# Tuning a nanobody against 4a-hydroxytetrahydrobiopterin dehydratase

The starting design is a 112-residue nanobody that sits across helices of 4a-hydroxytetrahydrobiopterin dehydratase from a Gammaproteobacteria bacterium.

Target: MNENWVERKRPIRLERRIEFDDYEQTREFLDQAADLSEAESYYPDLSFSRTHVSVALHVQEGKKKIGKKILRFAELMDAIVPSLHKLDGTSEIVGK

Starting design: EVQLVESGGGLVQAGGSLRLSCVASGIDFDIAILAWYRQPPGNERDWVATISKSSASYADSVKGRFTVSRDNAKNTLYLQMNSLEPEDTATYYCWDLYSDIWGQGTLVTVSS

Modelled complex:
């Protein structure tokens, strides 16, 4: 499982909270997340403020587990997070 | 078959400008989410910028100096690099999010 996401139950879902430096960065992410959703035909539940987005990826109708489509969507979304880059070690906890 | 080919790298003086290109084939460019990464000598690959249909985003280190853009008619992604610094020296790669395919890279060397 991707370490940026937490599996929850009731209902079964993956969750991630993403912090941003400012409103502009948050808006850019939301725009890209919308483009990703349209391309994948999958629409997560999103809640957001000026500097954060909380994402919930629910299992599809009739499913009992987090499937491959959901895991793929989580990976694609991780790739559009500006502060989290697989190659630069941004999975490190910066603490700032 | 997805292919990405970068070009435009070279040697440039600090303070100078350079424009990189990435020609993509085998992808739906209209809906693509594309990115530039760079790998400085002896270091890991760092994210530079991402562009989608709706927006572009930038690493803090390049914001205000670099501009990502695309020409859908030519299936080409661009990176305009201004006010270059020696720390910008790296191999620059383009990347297609959906296919997870990388280009071969183009070397940019910024001299002081």
């Amino acid at each position: 499982m991707n370490e940026n996401w937490v599996e929850r139950k009731r209902p079964i879902r993956l969750e991630r909270r993403i912090e941003f430096d400012d409103y502009e960065q948050t808006r850019e992410f939301l725009d890209q997340a919308a483009d990703l959703s349209e391309a994948e035909s999958y629409y997560p539940d999103l809640s957001f403020s000026r500097t954060h987005v909380s994402v919930a990826l629910h299992v599809q109708e009739g499913k009992k587990k987090i499937g491959k489509k959901i895991l793929r969507f989580a990976e694609l979304m991780d790739a559009i997070v500006p502060s989290l880059h697989k190659l630069d070690g941004t999975s490190e906890i910066v603490g700032k | 078959e997805v292919q990405l080919v970068e070009s435009g790298g070279g040697l440039v003086q600090a303070g100078g400008s350079l424009r990189l290109s990435c020609v993509a084939s085998g992808i739906d460019f209209d809906i693509a989410i594309l990115a530039w990464y760079r790998q400085p000598p002896g270091n890991e690959r760092d994210w530079v910028a991402t562009i989608s249909k709706s927006s572009a985003s930038y690493a803090d280190s390049v914001k205000g100096r670099f501009t990502v853009s695309r020409d859908n008619a030519k299936n080409t992604l661009y990176l305009q690099m201004n006010s270059l610094e020696p720390e910008d020296t790296a191999t620059y790669y383009c990347w297609d999010l959906y296919s997870d395919i990388w280009g071969q890279g183009t070397l940019v060397t910024v001299s002081s």

Numbering is sequential along each chain. The binder's serine-rich CDR2 loop hydrogen-bonds to target E28, Q32 and D35. Its CDR3 covers target L36, A39, L76 and A79, while its framework meets target P82, H85 and L87. All structures and outcomes here are computed, not measured.

## S52W

Q: Binder S52 hydrogen-bonds to target D35. What does S52W do?

A: Predicted affinity decreases. The nanobody sits differently, with W52 against target R27, probably because the ring cannot fit where serine does.

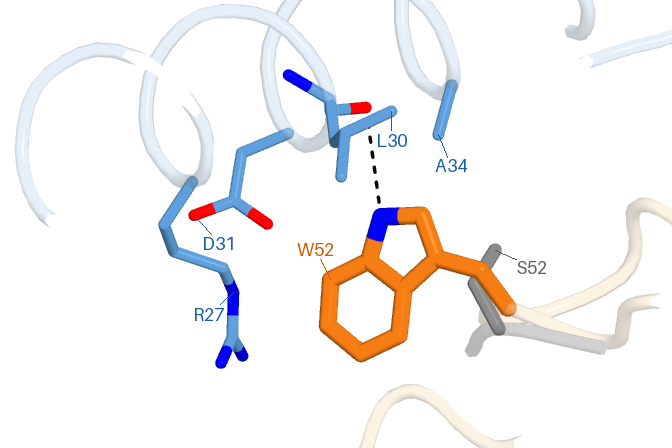
S52W near target R27 and D31, overlaid on the new pose, with the old side chain gray, the new orange and the target blue. Here and below, any dashes link polar atoms that lie close in one sampled model; a bond that most other predictions lack is treated as absent in the text.

## S52H/S57E

Q: Binder S52 bonds to target D35, while S57 touches target E28 and bonds to Q32. How does S52H/S57E fare?

A: It greatly underperforms in silico, and no reliable pose emerges. Crowding at 52 or repulsion from target E28 could be responsible.

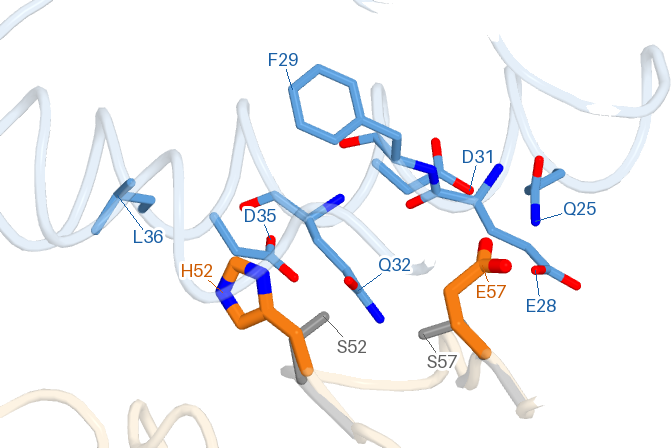
S52H/S57E on the earlier pose, near target E28, Q32 and D35.

## Y98E

Q: Binder Y98 touches target L36, A39 and E40, and its backbone bonds to target R72. What follows from Y98E?

A: Predicted affinity decreases sharply, and placement becomes uncertain. Glutamate likely suits neither the nonpolar patch nor the target's acidic E40.

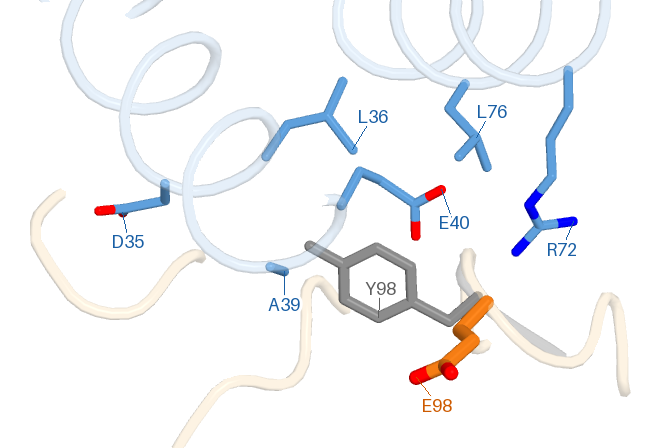
Y98E on the earlier pose, near target L36, E40 and R72.

## S54P/A56G/S57D

Q: Binder S54 bonds to target D35 through backbone and side chain. A56 grazes target E28 and Q32, which S57 contacts. What about S54P/A56G/S57D?

A: This step is predicted to strongly destabilize the complex, leaving no dependable pose. Proline lacks both of serine's hydrogen-bond donors, one of several possible causes.

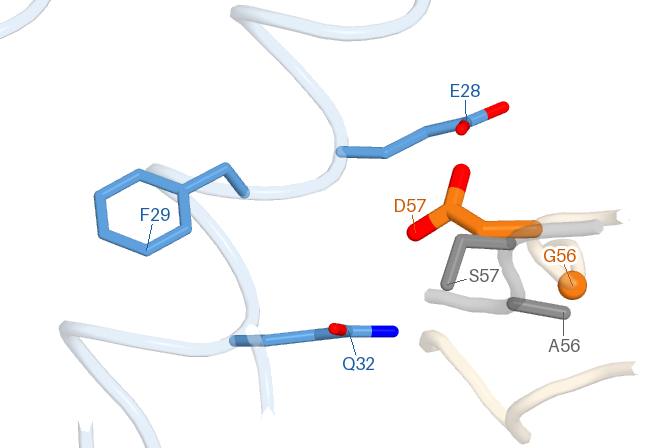
A56G/S57D on the earlier pose, near target E28 and Q32.

## L97K

Q: Binder L97 rests against target L76. What happens with L97K?

A: The variant underperforms heavily in silico and cannot be placed reliably. Burying a charge in a hydrophobic patch is the likely cost.

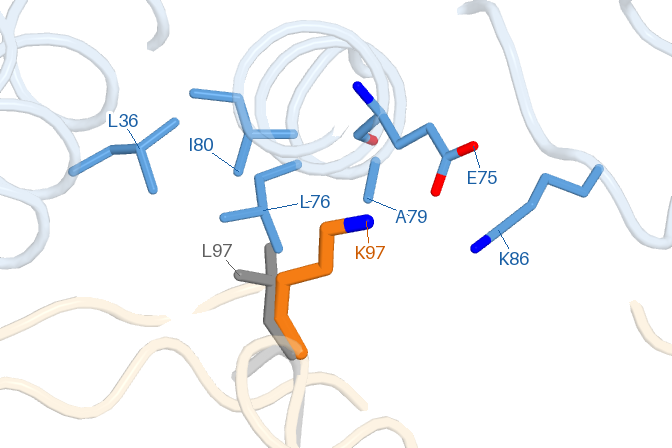
L97K on the earlier pose, near target L76 and A79.

## S52Q/S57T/L97Y

Q: Binder S52 and S57 bond to target D35 and Q32 respectively, and L97 touches target L76. How does S52Q/S57T/L97Y compare?

A: Predicted affinity decreases steeply, with the pose unresolved. Every substitution adds bulk, so crowding is plausible, though none is isolated.

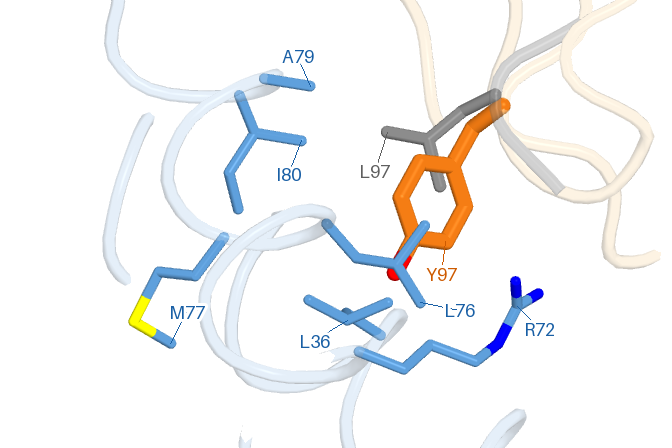
L97Y on the earlier pose, near target L76 and I80.

## S52R/K53H

Q: Binder S52 and K53 both bond to target D35, and K53 forms a salt bridge with target E38. What does S52R/K53H bring?

A: A large predicted destabilization, without a trustworthy pose. Arginine may be too long despite its complementary charge, and mostly neutral histidine probably forfeits the bridge.

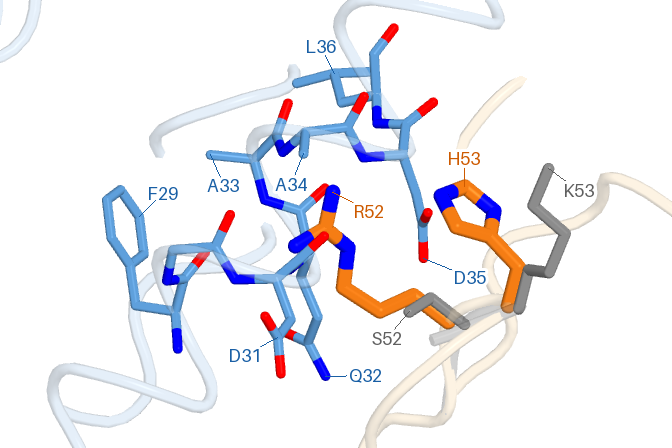
S52R/K53H on the earlier pose, near target D31 and D35.

## S52N/S54I/L97F

Q: Binder S52 and S54 bond to target D35, and L97 meets target L76. What comes of S52N/S54I/L97F?

A: It falls far behind in silico, and its position is unclear. Losing the hydroxyls that hold target D35 may matter, as may the ring at 97.

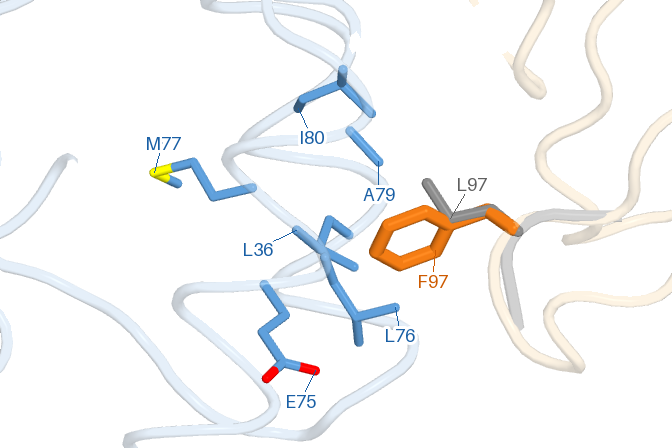
L97F on the earlier pose, near target L76 and A79.

## S57D

Q: Binder S57 touches target E28 and bonds to Q32. What does S57D do alone?

A: Predicted affinity decreases greatly, and no convincing pose remains. Repulsion from target E28 is likely, and could also affect the earlier steps with an acid here.

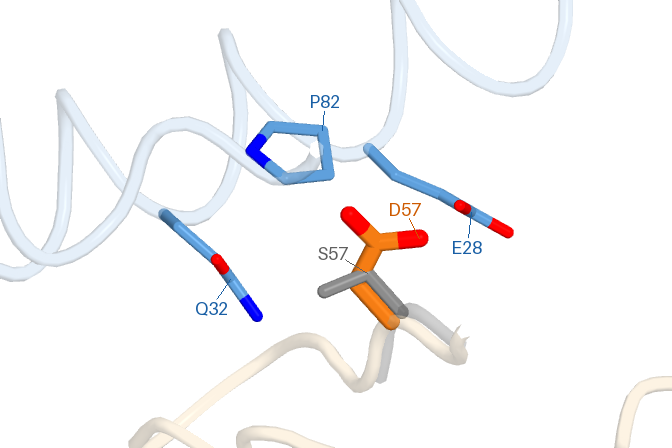
S57D near target E28, Q32 and P82.

## S55D

Q: Binder S55 touches target D31 and bonds to target Q32 and the E28 backbone. How does S55D fare?

A: It is predicted to destabilize the complex. D55 gains a salt bridge with target R27, but the lost hydrogen bonds and the like charge of target D31 probably outweigh it. Binder W47 also leaves target H85, and S54 leaves target D31.

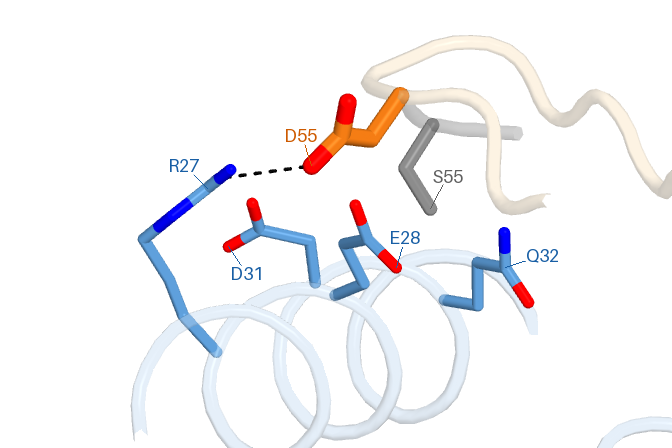
S55D near target R27, E28, D31 and Q32.

## A56K/Y98M

Q: Binder A56 skims target E28 and Q32, while Y98 lies against target L36, A39 and E40. What happens with A56K/Y98M?

A: Predicted affinity increases, and this replaces the start as the working design. K56 remains peripheral, while M98 keeps target A39 and the backbone bond to R72. The pose shifts: binder I31 reaches target A39, K53 loses its bridge to target E38, and S54 leaves target D31. A slimmer residue at 98 or positive charge near an acidic surface might help.

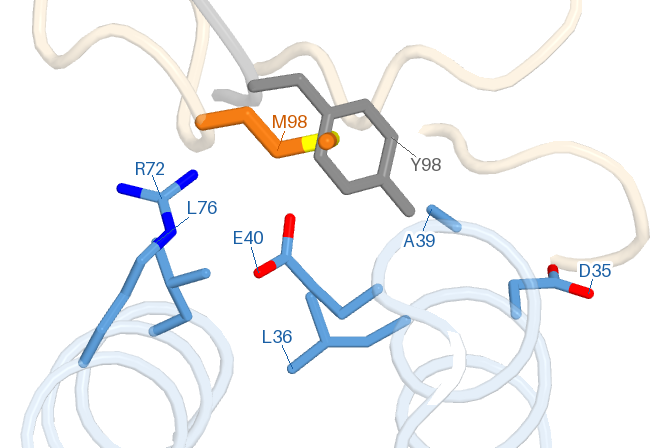
Y98M near target L36, A39, E40 and R72.

## M98L

Q: Binder M98 touches target A39 and bonds to R72 through its backbone. What about M98L?

A: It outperforms the working design in silico and is carried forward. L98 keeps both contacts and adds target E40, suggesting that a branched, less flexible side chain fits more snugly.

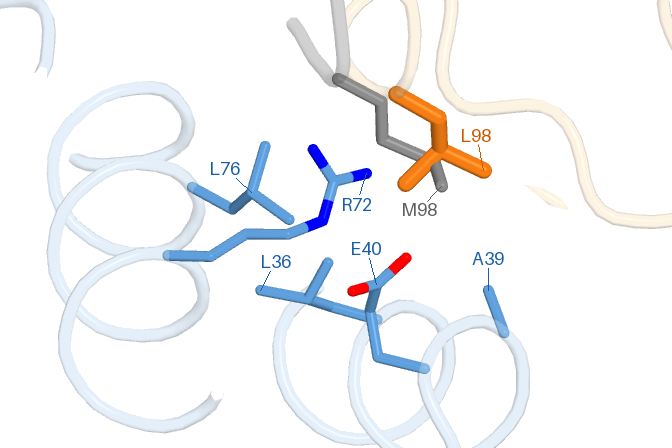
M98L near target A39, E40 and R72.

## T50V/S52Q

Q: Binder T50 only brushes target Q32, while S52 bonds to target D35. What does T50V/S52Q do?

A: Predicted affinity decreases sharply, with no reliable placement. Disrupted bonding to target D35 would fit the other results at 52, although valine may contribute.

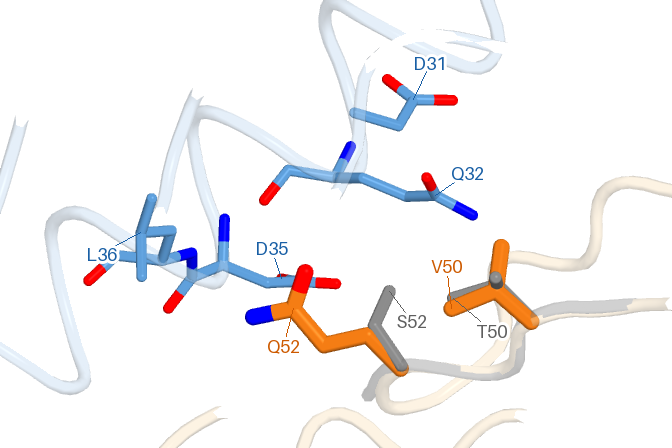
T50V/S52Q on the earlier pose, near target Q32 and D35.

## I31R/L97I/D100N

Q: Binder I31 touches target A39, L97 now touches target L76 and A79, and D100 has no lasting contact. How does I31R/L97I/D100N compare?

A: It is predicted to stabilize the complex and becomes the working design. R31 grazes target E38 and A39, I97 keeps target A79, and N100 stays unengaged. Binder L98 loses target A39, while Y37 and W102 pick up target L87. That framework packing, or a more positive binder, may help, but the substituted residues' own contacts do not explain the gain.

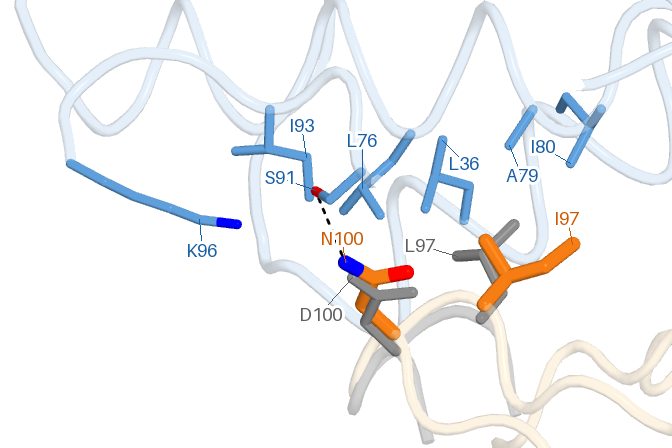
L97I/D100N with target L76, A79 and I80.

## I33L/L98F

Q: Binder I33 touches target L36, and L98 contacts target E40 and R72. What follows from I33L/L98F?

A: The pair greatly underperforms in silico, even though L33 adds target I80 and F98 adds target L36, A39 and L76. The contacts do not account for this; strained packing is one possibility.

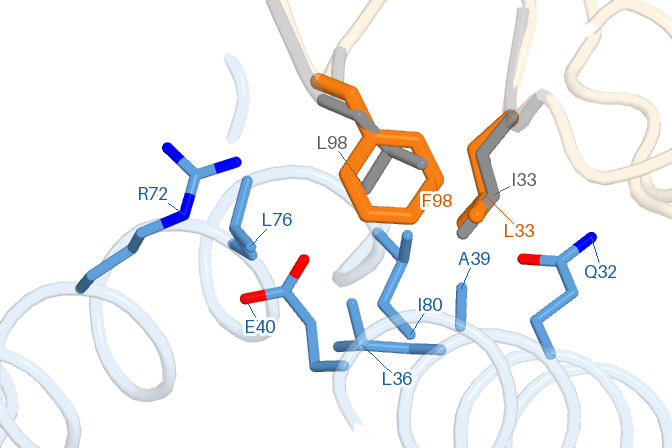
I33L/L98F near target L36, A39, L76 and I80.

## S54G/S57A

Q: The hydroxyls of binder S54 and S57 bond to target D35 and Q32 respectively. What does S54G/S57A change?

A: Predicted affinity decreases. G54 retains the backbone bond to target D35 and A57 still touches target E28, but both hydroxyl bonds vanish, the likely cost. Binder Y37 also loses target L87.

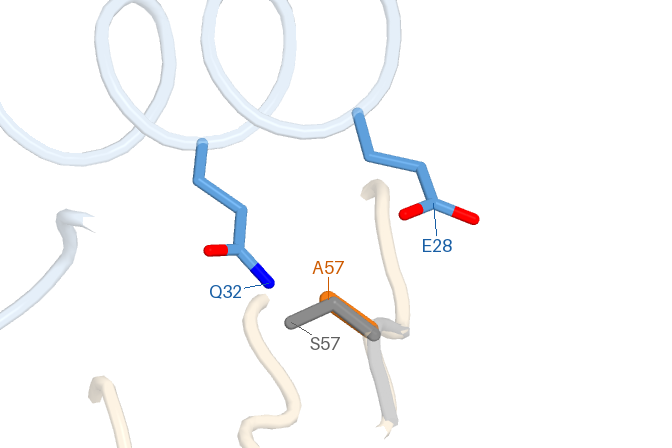
S57A near target E28 and Q32.

## S52R/L98H

Q: Binder S52 bonds to target D35, and L98 contacts target E40 and R72. How does S52R/L98H fare?

A: Strong destabilization is predicted, and the pose is uncertain. Arginine may crowd target D35, and histidine may be too polar to replace leucine.

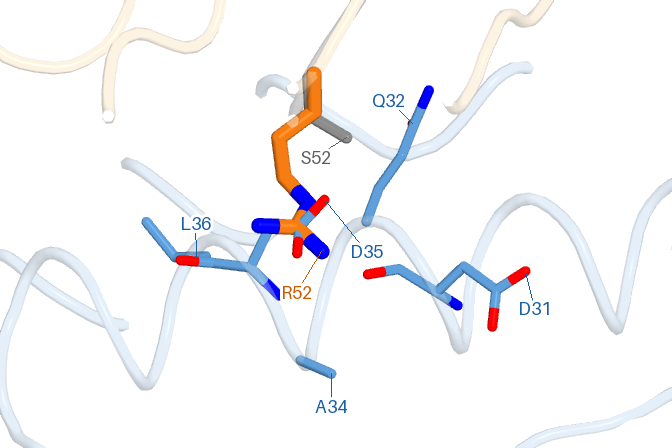
S52R on the earlier pose, near target D31, Q32 and D35.

## The final design and what the target wants

The best design carries I31R/A56K/L97I/Y98L/D100N. It far outperforms the start in silico, with a confidently modelled interface.

Final design: EVQLVESGGGLVQAGGSLRLSCVASGIDFDRAILAWYRQPPGNERDWVATISKSSKSYADSVKGRFTVSRDNAKNTLYLQMNSLEPEDTATYYCWDILSNIWGQGTLVTVSS

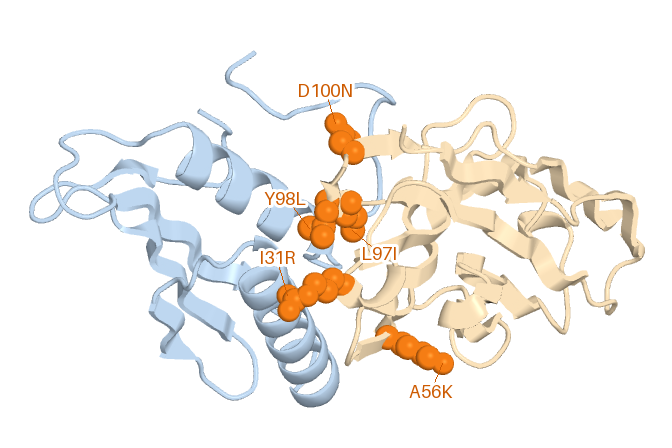
The final complex, with the target pale blue, the binder pale orange and the substituted side chains as orange spheres.

The predictions favor small hydrogen-bonding side chains in CDR2: serines at binder 52 and 54 for target D35, and at 55 and 57 for target E28 and Q32. They favor aliphatic residues beside these: binder I33 on target L36, I97 on target A79, and L98 on target E40, its backbone bonded to target R72. Binder Y37, W95 and W102 gather around target L87, W47 covers target P82 and H85, and D46 pairs with target K86, although no step tests these positions.

The predictions argue against bulk at binder 52, acids at 55, 57 or 98, and lysine at 97. Added positive charge appears tolerated at the rim, at 31 and 56, and extra contacts alone do not ensure higher predicted affinity.